# Mutating a nanobody against the ribosome-associated inhibitor RaiA

This site on RaiA, a bacterial translation inhibitor, sets an acidic helix beside nonpolar side chains from neighbouring strands and loops. The chemical problem is to cover the nonpolar surface while accommodating carboxylates that are costly to strip of water.

Target sequence: MQLPLQITFRNMEPSEAVKIAIEEKAAKLEDFHDHITSCHVIVETPHRHKHQGRVHHVKVHVTLPGHEINIDHDPERSDHEDVYVSIRDAFDAAVRQLKDFTSKRAEHR

Starting nanobody: QVQLQESGGGLVQAGESLRLSCAASGGTSSINAMGWFRQAPGKEREFVASINLNTNTPYAMDFVKGRFTISRDNSKNTLYLQMNSLKPEDTAVYYCAARRGIFLSKRPERYDYWGQGTQVTVSS

This is the structural model for those sequences.
Amino acid sequence: MQLPLQITFRNMEPSEAVKIAIEEKAAKLEDFHDHITSCHVIVETPHRHKHQGRVHHVKVHVTLPGHEINIDHDPERSDHEDVYVSIRDAFDAAVRQLKDFTSKRAEHR
Amino acid sequence: QVQLQESGGGLVQAGESLRLSCAASGGTSSINAMGWFRQAPGKEREFVASINLNTNTPYAMDFVKGRFTISRDNSKNTLYLQMNSLKPEDTAVYYCAARRGIFLSKRPERYDYWGQGTQVTVSS
């Protein structure tokens, strides 16, 4: 059975607090589209040298009937990016794309 | 219209157990998640636990972890909350709630359907 929300942690320990935050962000996506079928979130620390673990890369993939949204958010300028800021920014970008898609679809009522 | 009916509340002594039930009817194919909230006098409605109806994946708040178990029968029409080792601070009206969305949420405003509530009173 495929999970509607999948959260993958790469190069870091899974965190229940981060999972909870992502769950709430995913639920908020449904404010903007009523037929979301799945959401896959990857939280990773891509750097492997001296500063490994200080920058979080959050990817969000949202699936809709006949459409998908892919967010690949990499905050290059921060040595100490808060993972919750990375999550917020990735989901804010997803919301913007959902709003655009929904506007085109809502040309009817 | 989805309708939710709680039952199983009552007066119990600290340390005892209760099992709450929530019967769902009326268009239940449209819901994907269910949960329990509680509200003590003078307090805001508080999330207790929820479950995804498609995967049976449960989620519960830390303050009840290990004491309360959310579950449901195979038909998806009845939700349960098994409450063990009850404490006076568990005294509240317990509400069953359901959500059309596929993701779980702790926020009451994201739930579409609500029961009338069942009183749980735990005496010391």
């Amino acid at each position: 059975m495929q999970l509607p929300l999948q959260i993958t942690f790469r190069n870091m320990e899974p965190s229940e607090a981060v999972k909870i935050a992502i769950e709430e962000k995913a639920a908020k996506l449904e404010d903007f589209h009523d037929h979301i079928t799945s959401c896959h979130v990857i939280v990773e620390t891509p750097h492997r040298h001296k500063h490994q673990g200080r920058v979080h890369h959050v990817k969000v993939h949202v699936t809709l009937p006949g459409h998908e949204i892919n967010i690949d958010h990499d905050p290059e300028r921060s040595d100490h990016e808060d993972v919750y800021v990375s999550i917020r920014d990735a989901f804010d970008a997803a919301v913007r794309q959902l709003k655009d898609f929904t506007s085109k679809r809502a040309e009817h009522r | 219209q989805v309708q939710l009916q709680e039952s199983g509340g009552g007066l119990v002594q600290a340390g005892e157990s209760l099992r709450l039930s929530c019967a769902a009817s009326g268009g239940t194919s449209s819901i994907n998640a269910m949960g329990w909230f509680r509200q003590a006098p003078g307090k805001e409605r508080e999330f207790v636990a929820s479950i995804n109806l498609n995967t049976n994946t449960p989620y519960a708040m830390d303050f009840v972890k290990g004491r309360f178990t959310i579950s449901r029968d195979n038909s998806k029409n009845t939700l349960y909350l098994q409450m063990n080792s009850l404490k006076p601070e568990d005294t509240a009206v317990y509400y069953c709630a359901a959500r059309r969305g596929i993701f779980l949420s702790k926020r009451p405003e994201r739930y579409d359907y609500w029961g009338q509530g069942t009183q749980v009173t735990v005496s010391s």

All structures and binding outcomes here are computational predictions, not assay measurements. Numbering runs sequentially along each chain, without an antibody scheme. Each step mutates the reference, the best design so far.

## Step 1: Asn52Ala and Arg99Ser

The binder's Asn52, in CDR2, grazes target Pro4. Arg99, in CDR3, forms a salt bridge with target Glu30 and hydrogen-bonds to the Ala27 backbone. The mutations likely make a much looser binder and are discarded. No reliable pose emerges. Serine lacks arginine's reach and charge, a plausible cause, although Asn52Ala may contribute.

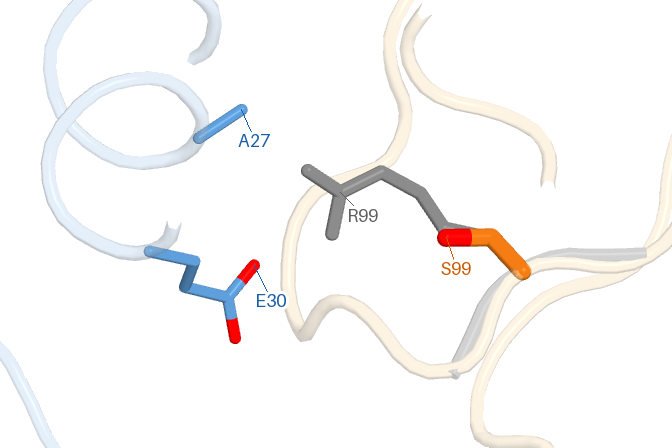
Arg99Ser overlaid on the reference pose near Ala27 and Glu30, with the old side chain gray, the new one orange and target residues blue. These views use one predicted model apiece and draw its polar contacts as dashes; a bond that most other predictions lack is treated as absent in the text.

## Step 2: Asn56Gly, Thr57Val and Lys106Arg

In CDR2, Asn56 has no steady contact and Thr57 brushes target Leu3. CDR3's Lys106 rests on target Ile20 and hydrogen-bonds through its backbone to Glu24. The set strengthens predicted binding and becomes the reference.

The pose shifts: Val57 lies against target Lys19, Ile20 and Glu23, while Gly56 and Arg106 make no lasting contact. The binder's Asn52 gains a hydrogen bond to Glu23, and Ile102 loses one to Glu30. Exchanging threonine's hydroxyl for a methyl may favor packing on the helix, but that mutation is not isolated.

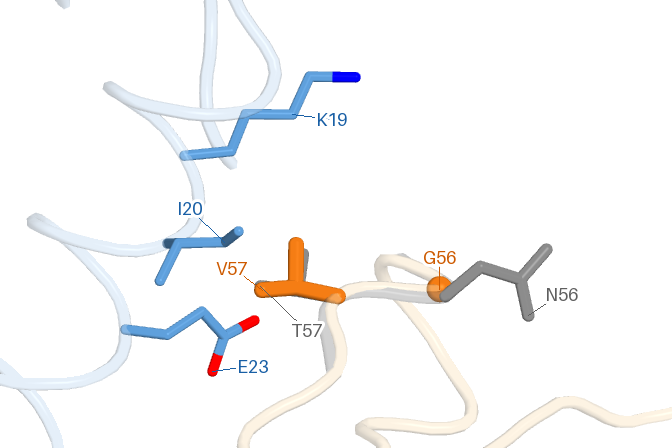
Thr57Val and Asn56Gly near target Lys19, Ile20 and Glu23, with the old binder overlaid on the new pose.

## Step 3: Phe103Asp, Leu104Ile and Arg110Ile

In CDR3, Phe103 nestles among target Leu5, Ala26, Ala27, Glu30, Ile36 and Cys39. Leu104 touches target Glu23, and Arg110 pairs with Glu30. The mutations seem to strongly disfavor complex formation and are dropped. The model cannot place the binder confidently. Aspartate would bury a charge in a largely nonpolar pocket beside a glutamate, while Ile110 forfeits a salt bridge.

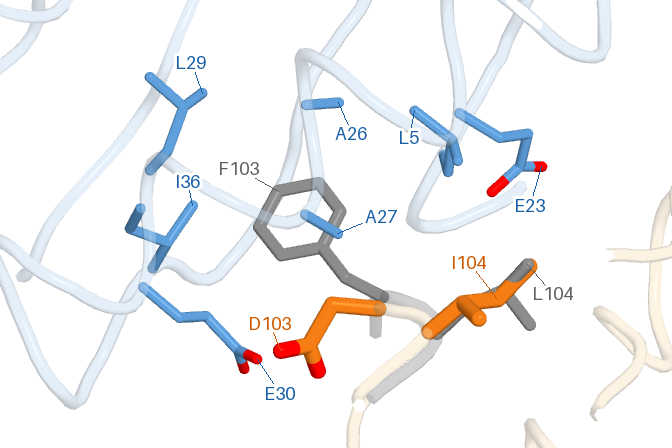
Phe103Asp and Leu104Ile overlaid on the reference pose near target Leu5, Glu23, Glu30 and Ile36.

## Step 4: Arg106Gln and Asp112Asn

Neither CDR3 residue touches the target steadily in the reference. The pair likely makes a tighter binder and is carried forward.

The pose shifts again, restoring backbone hydrogen bonds from position 106 to target Glu24 and from Ile102 to Glu30, while Asn52 releases Glu23. Asn112 makes no steady contact. The gain may reflect better seating of the loop rather than any new side-chain interaction.

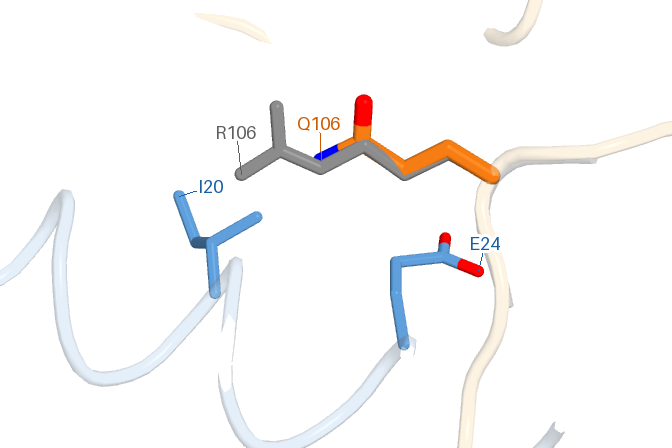
Arg106Gln near target Ile20 and Glu24, with the old binder overlaid on the new pose.

## Step 5: Thr55Ile and Phe103Arg

CDR2's Thr55 lies against target Met1 and Leu3, and Phe103 fills its pocket, which now includes Pro4. The pair greatly weakens predicted binding and is rejected. The binder has no dependable placement. Although target Glu30 is nearby, the mostly nonpolar pocket probably cannot repay the cost of burying arginine's charge.

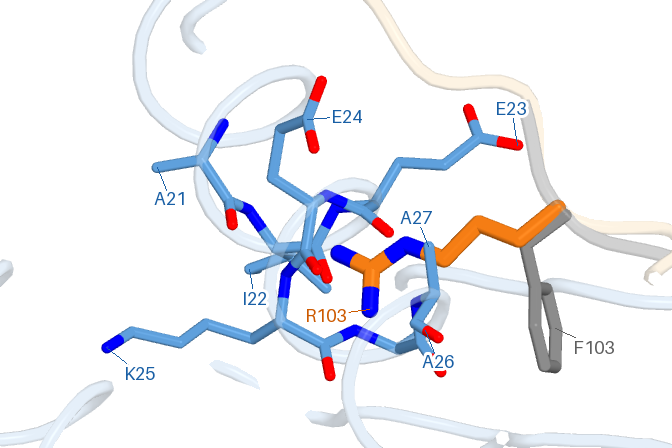
Phe103Arg overlaid on the reference pose beside target residues Ala21 to Ala27.

## Step 6: Thr55Phe, Arg99Tyr and Arg110Leu

Thr55 touches target Met1 and Leu3, while Arg99 and Arg110 form salt bridges with target Glu30 and Asp31, respectively. These mutations seem to sharply disfavor complex formation, so the reference stands. The pose is unresolved. Removing both cations plausibly leaves the helix's acidic end without partners, and the bulk of Phe55 may add to the cost.

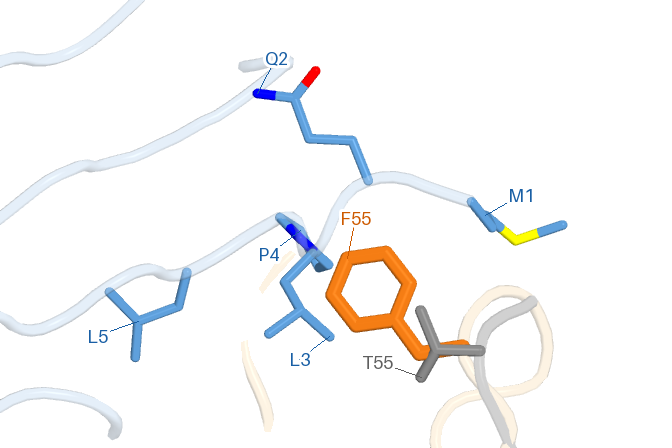
Thr55Phe overlaid on the reference pose beside target residues Met1 to Leu5.

## Step 7: Thr55Ser, Tyr59Lys and Phe103Ile

In CDR2, Thr55 meets target Met1 and Leu3, and Tyr59 leans on Ile20. Phe103 occupies its pocket. The variant is likely a far looser binder and is set aside. No convincing complex forms in the model. Branched isoleucine may fill the pocket poorly compared with a flat ring, though the CDR2 mutations could also matter.

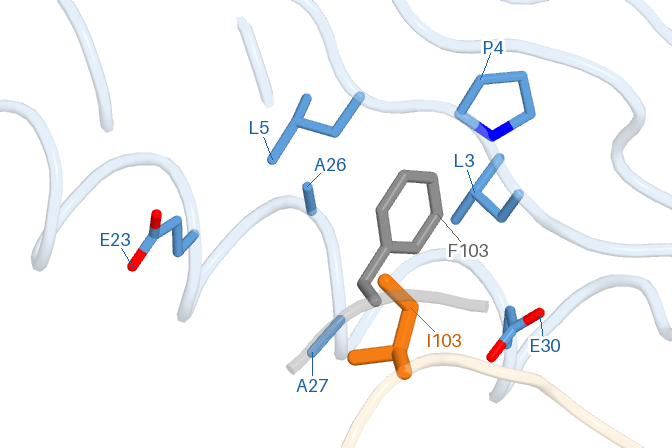
Phe103Ile with target Pro4, Leu5, Ala26, Ala27 and Glu30.

## Step 8: Ile102Tyr, Phe103Leu and Leu104Gln

Beside the pocket-filling Phe103, Ile102 packs against target Pro4 and Thr37, and Leu104 against Glu23. Both flanking residues also make backbone hydrogen bonds. The set markedly weakens predicted binding and is not kept. Its placement is uncertain, perhaps because altering consecutive residues disturbs both the packing and the backbone geometry of the loop.

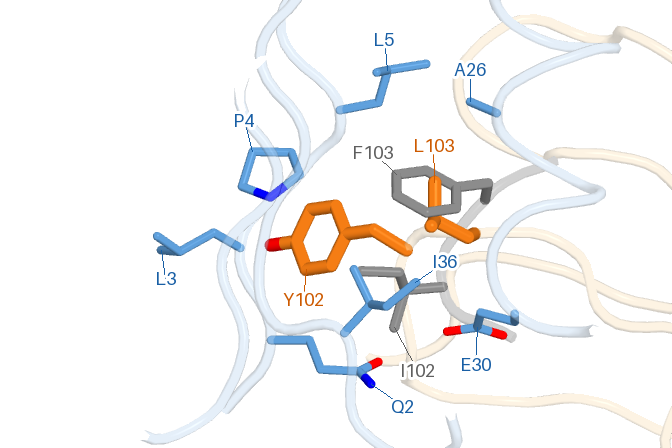
Phe103Leu and Ile102Tyr near target Pro4, Leu5, Glu30 and Ile36.

## Step 9: Gly101Gln and Ile102Tyr

CDR3's Gly101 skims target Glu30, while Ile102 hydrogen-bonds to that residue through its backbone and touches Pro4 and Thr37. The pair seems to heavily disfavor complex formation and is discarded. No trustworthy pose remains, even with Phe103 retained. The loop may need glycine's flexibility, or there may be too little room for tyrosine.

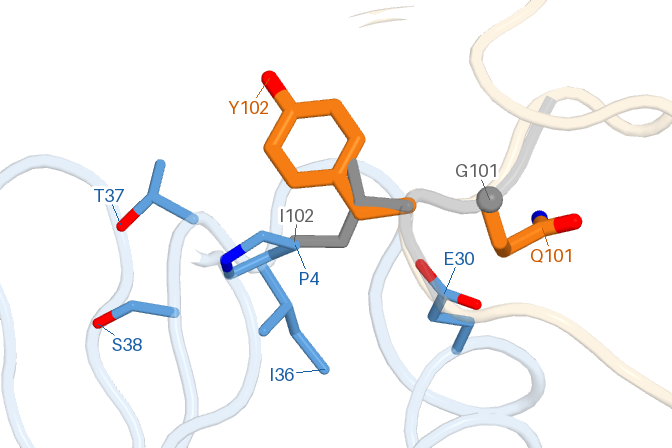
Ile102Tyr and Gly101Gln overlaid on the reference pose near target Pro4, Glu30 and Thr37.

## Step 10: Ala33Leu, Leu104Arg and Gln106Arg

CDR1's Ala33 has no steady contact. Leu104 packs against target Glu23, and the backbones of Leu104 and Gln106 hydrogen-bond to Glu23 and Glu24, respectively. The set likely makes a tighter binder and becomes the reference.

Arg104 forms a salt bridge with Glu23, and Arg106 keeps the backbone bond while reaching Ile20. Leu33 stays out of contact. The binder's Tyr59 trades Ile20 for a hydrogen bond to Glu23. Better pairing of this carboxylate is a reasonable explanation, although credit belongs to the whole set.

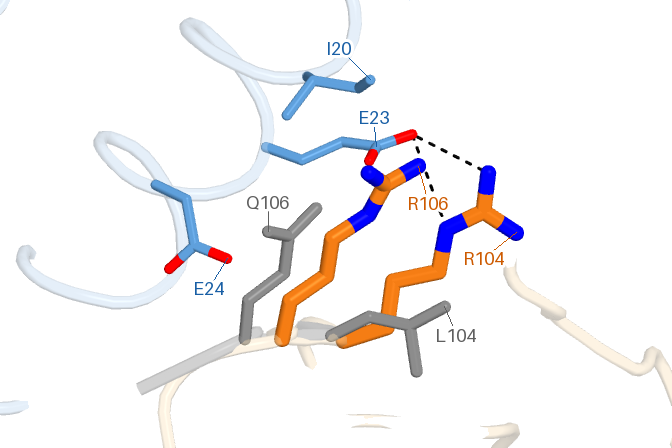
Leu104Arg and Gln106Arg with target Ile20, Glu23 and Glu24.

## Step 11: Thr55Ile and Tyr59Asn

Thr55 touches target Met1, and Tyr59 packs against and hydrogen-bonds to Glu23. The pair leaves predicted binding essentially unchanged and is not adopted. Ile55 adds contact with target Leu3, whereas the shorter Asn59 hardly reaches Glu23. The effects may cancel, or both may be small. This tolerance of Ile55 points to Phe103Arg as the main liability in step 5.

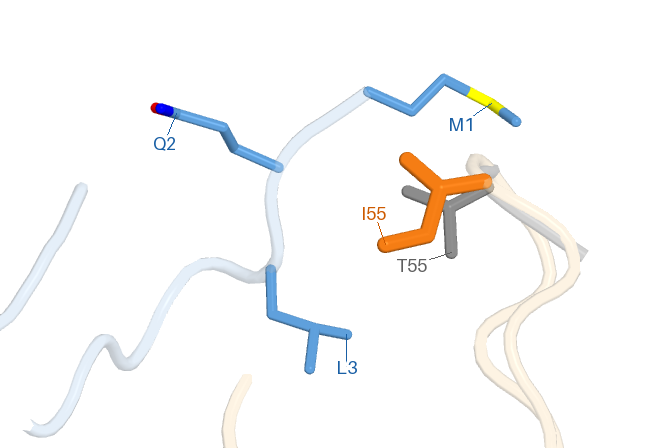
Thr55Ile beside target Met1, Gln2 and Leu3.

## Step 12: Phe103Leu, Arg104Glu and Arg107Gln

Phe103 sits in its pocket, Arg104 pairs with target Glu23, and CDR3's Arg107 rests on Glu24. The mutations seem to strongly disfavor complex formation and are rejected. The model settles on no clear arrangement. Glu104 would turn attraction to Glu23 into repulsion, probably compounding the loss of the ring and of another cation.

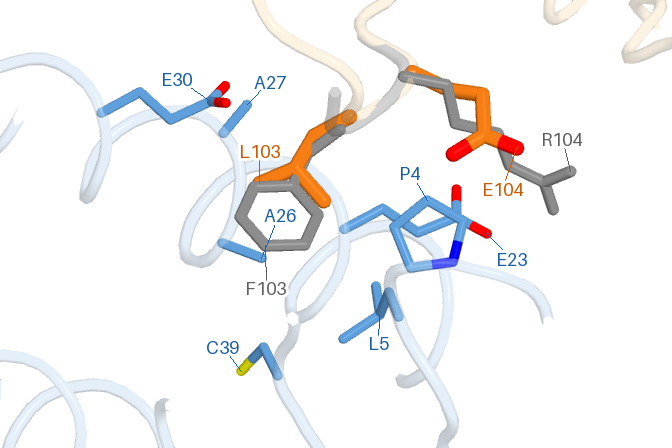
Phe103Leu and Arg104Glu overlaid on the reference pose near target Leu5, Glu23 and Glu30.

## Step 13: Gly101His, Ile102Trp and Arg110His

Gly101 grazes target Glu30, Ile102 contacts Pro4, Thr37 and Glu30, and Arg110 lies on Lys28 while pairing with Asp31. The variant is likely a much looser binder and is dropped. It cannot be positioned with confidence. As in step 9, larger side chains at 101 and 102 may crowd the loop, and mostly neutral histidine is a poor substitute for Arg110.

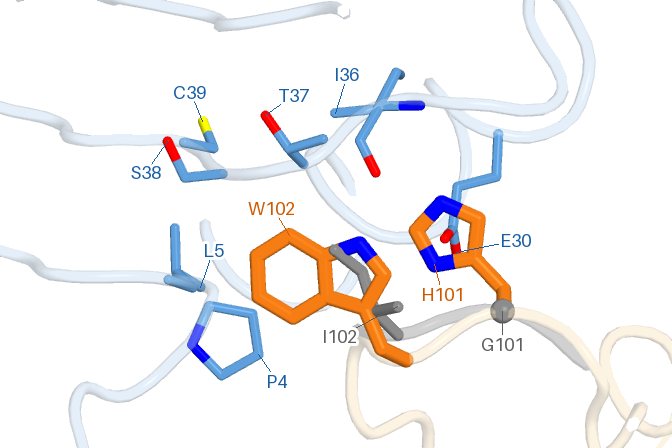
Ile102Trp and Gly101His overlaid on the reference pose near target Pro4, Glu30 and Thr37.

## Step 14: Phe103Leu, Arg104Tyr and Arg110Thr

Phe103 fills the pocket, while Arg104 and Arg110 pair with target Glu23 and Asp31. The set weakens predicted binding, and the reference is retained.

Leu103 occupies the pocket but no longer reaches target Ala27, Ile36 or Ser38. Tyr104 and Thr110 pack on the helix without salt bridges. New bridges from Arg106 to target Glu16 and Glu23 apparently do not make up the difference. Leucine can thus support a pose, suggesting that its companion mutations contributed in steps 8 and 12.

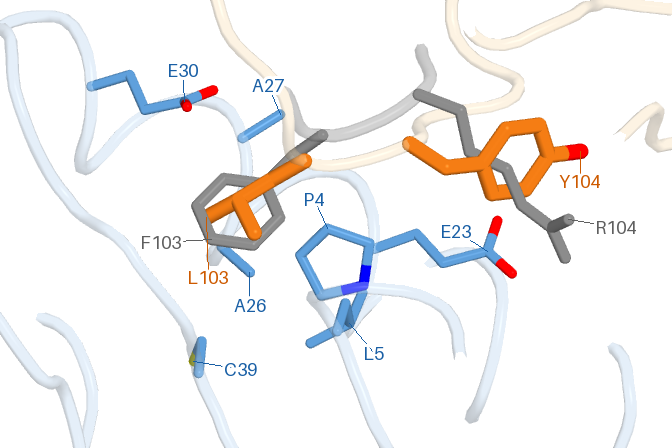
Phe103Leu and Arg104Tyr with target Pro4, Leu5, Glu23, Glu30 and Cys39.

## Step 15: Tyr59Arg and Arg107Tyr

Tyr59 hydrogen-bonds to target Glu23, and Arg107 lies against Glu24. The pair seems to greatly disfavor complex formation and is discarded. Yet Arg59 forms salt bridges with target Glu16 and Glu23, and Tyr107 still touches Glu24. These contacts do not explain the decline.

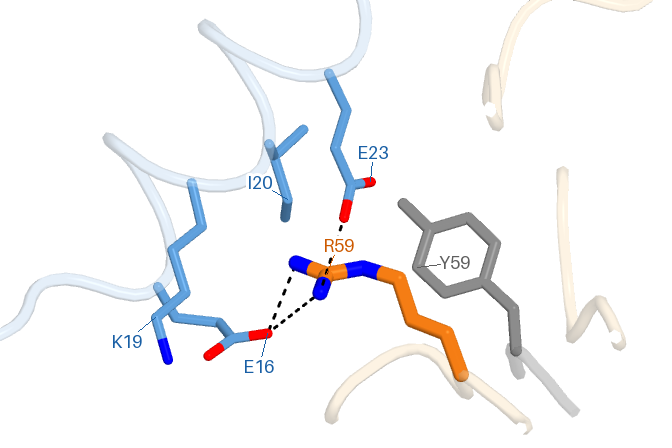
Tyr59Arg with target Glu16, Lys19, Ile20 and Glu23.

## Step 16: Tyr59Arg, Arg104Tyr and Arg106Tyr

Tyr59 and Arg104 both engage target Glu23, while Arg106 contacts Ile20 and Glu24. The binder is likely neither tighter nor looser, so the reference stays.

Arg59 again bridges to target Glu16 and Glu23, though the binder's Asp62 now lies near the like-charged Glu16. Tyr104 makes only glancing contact, and Tyr106 hydrogen-bonds to Glu23 while keeping the backbone bond to Glu24. Arg59 may take over the role of Arg104. Its tolerance here casts suspicion on Arg107Tyr in step 15.

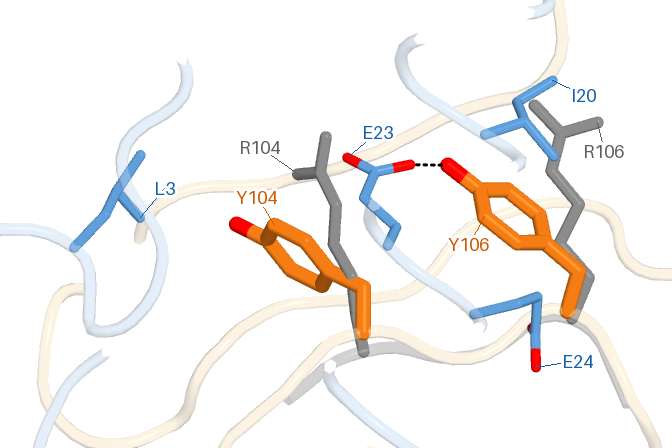
Arg106Tyr and Arg104Tyr with target Leu3, Ile20, Glu23 and Glu24.

## The resulting design

The best design comes from step 10 and carries Ala33Leu, Asn56Gly, Thr57Val, Leu104Arg, Lys106Arg and Asp112Asn. It is predicted to bind far better than the starting nanobody, with a confidently modelled interface.

Final sequence: QVQLQESGGGLVQAGESLRLSCAASGGTSSINLMGWFRQAPGKEREFVASINLNTGVPYAMDFVKGRFTISRDNSKNTLYLQMNSLKPEDTAVYYCAARRGIFRSRRPERYNYWGQGTQVTVSS

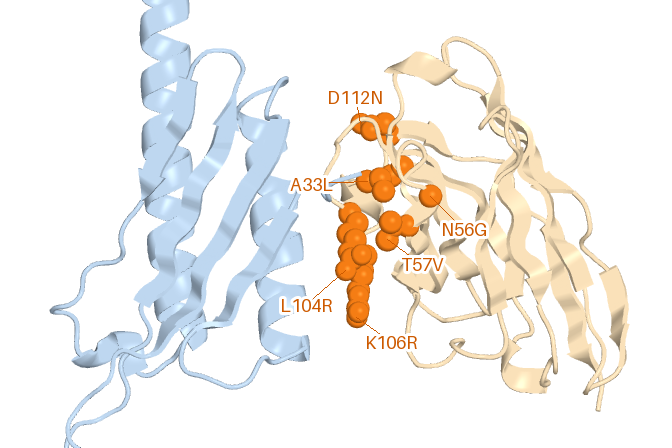
The final complex, with the target pale blue, the binder pale orange and side chains that differ from the start as orange spheres.

## What the target wants

Because mutations come in groups, preferences at single positions are inferences. The predictions favor an interface carried by CDR3, with Phe103 in the largely nonpolar pocket between the target's helix and strands, preceded by a flexible Gly101 and an aliphatic Ile102.

Along the acidic helix, they favor Arg99 opposite target Glu30, Arg110 opposite Asp31, and a cation for Glu23, supplied by Arg104 or possibly Arg59. Target Glu24 is served by Ser105, Arg107 and the backbone of position 106, whose side chain can vary. In CDR2, Val57 and threonine or isoleucine at 55 suit the target's nonpolar N-terminus.

The predictions argue against charged or smaller side chains at 103, added bulk at 101 and 102, an acid facing Glu23, and replacing the arginines at 99, 107 or 110.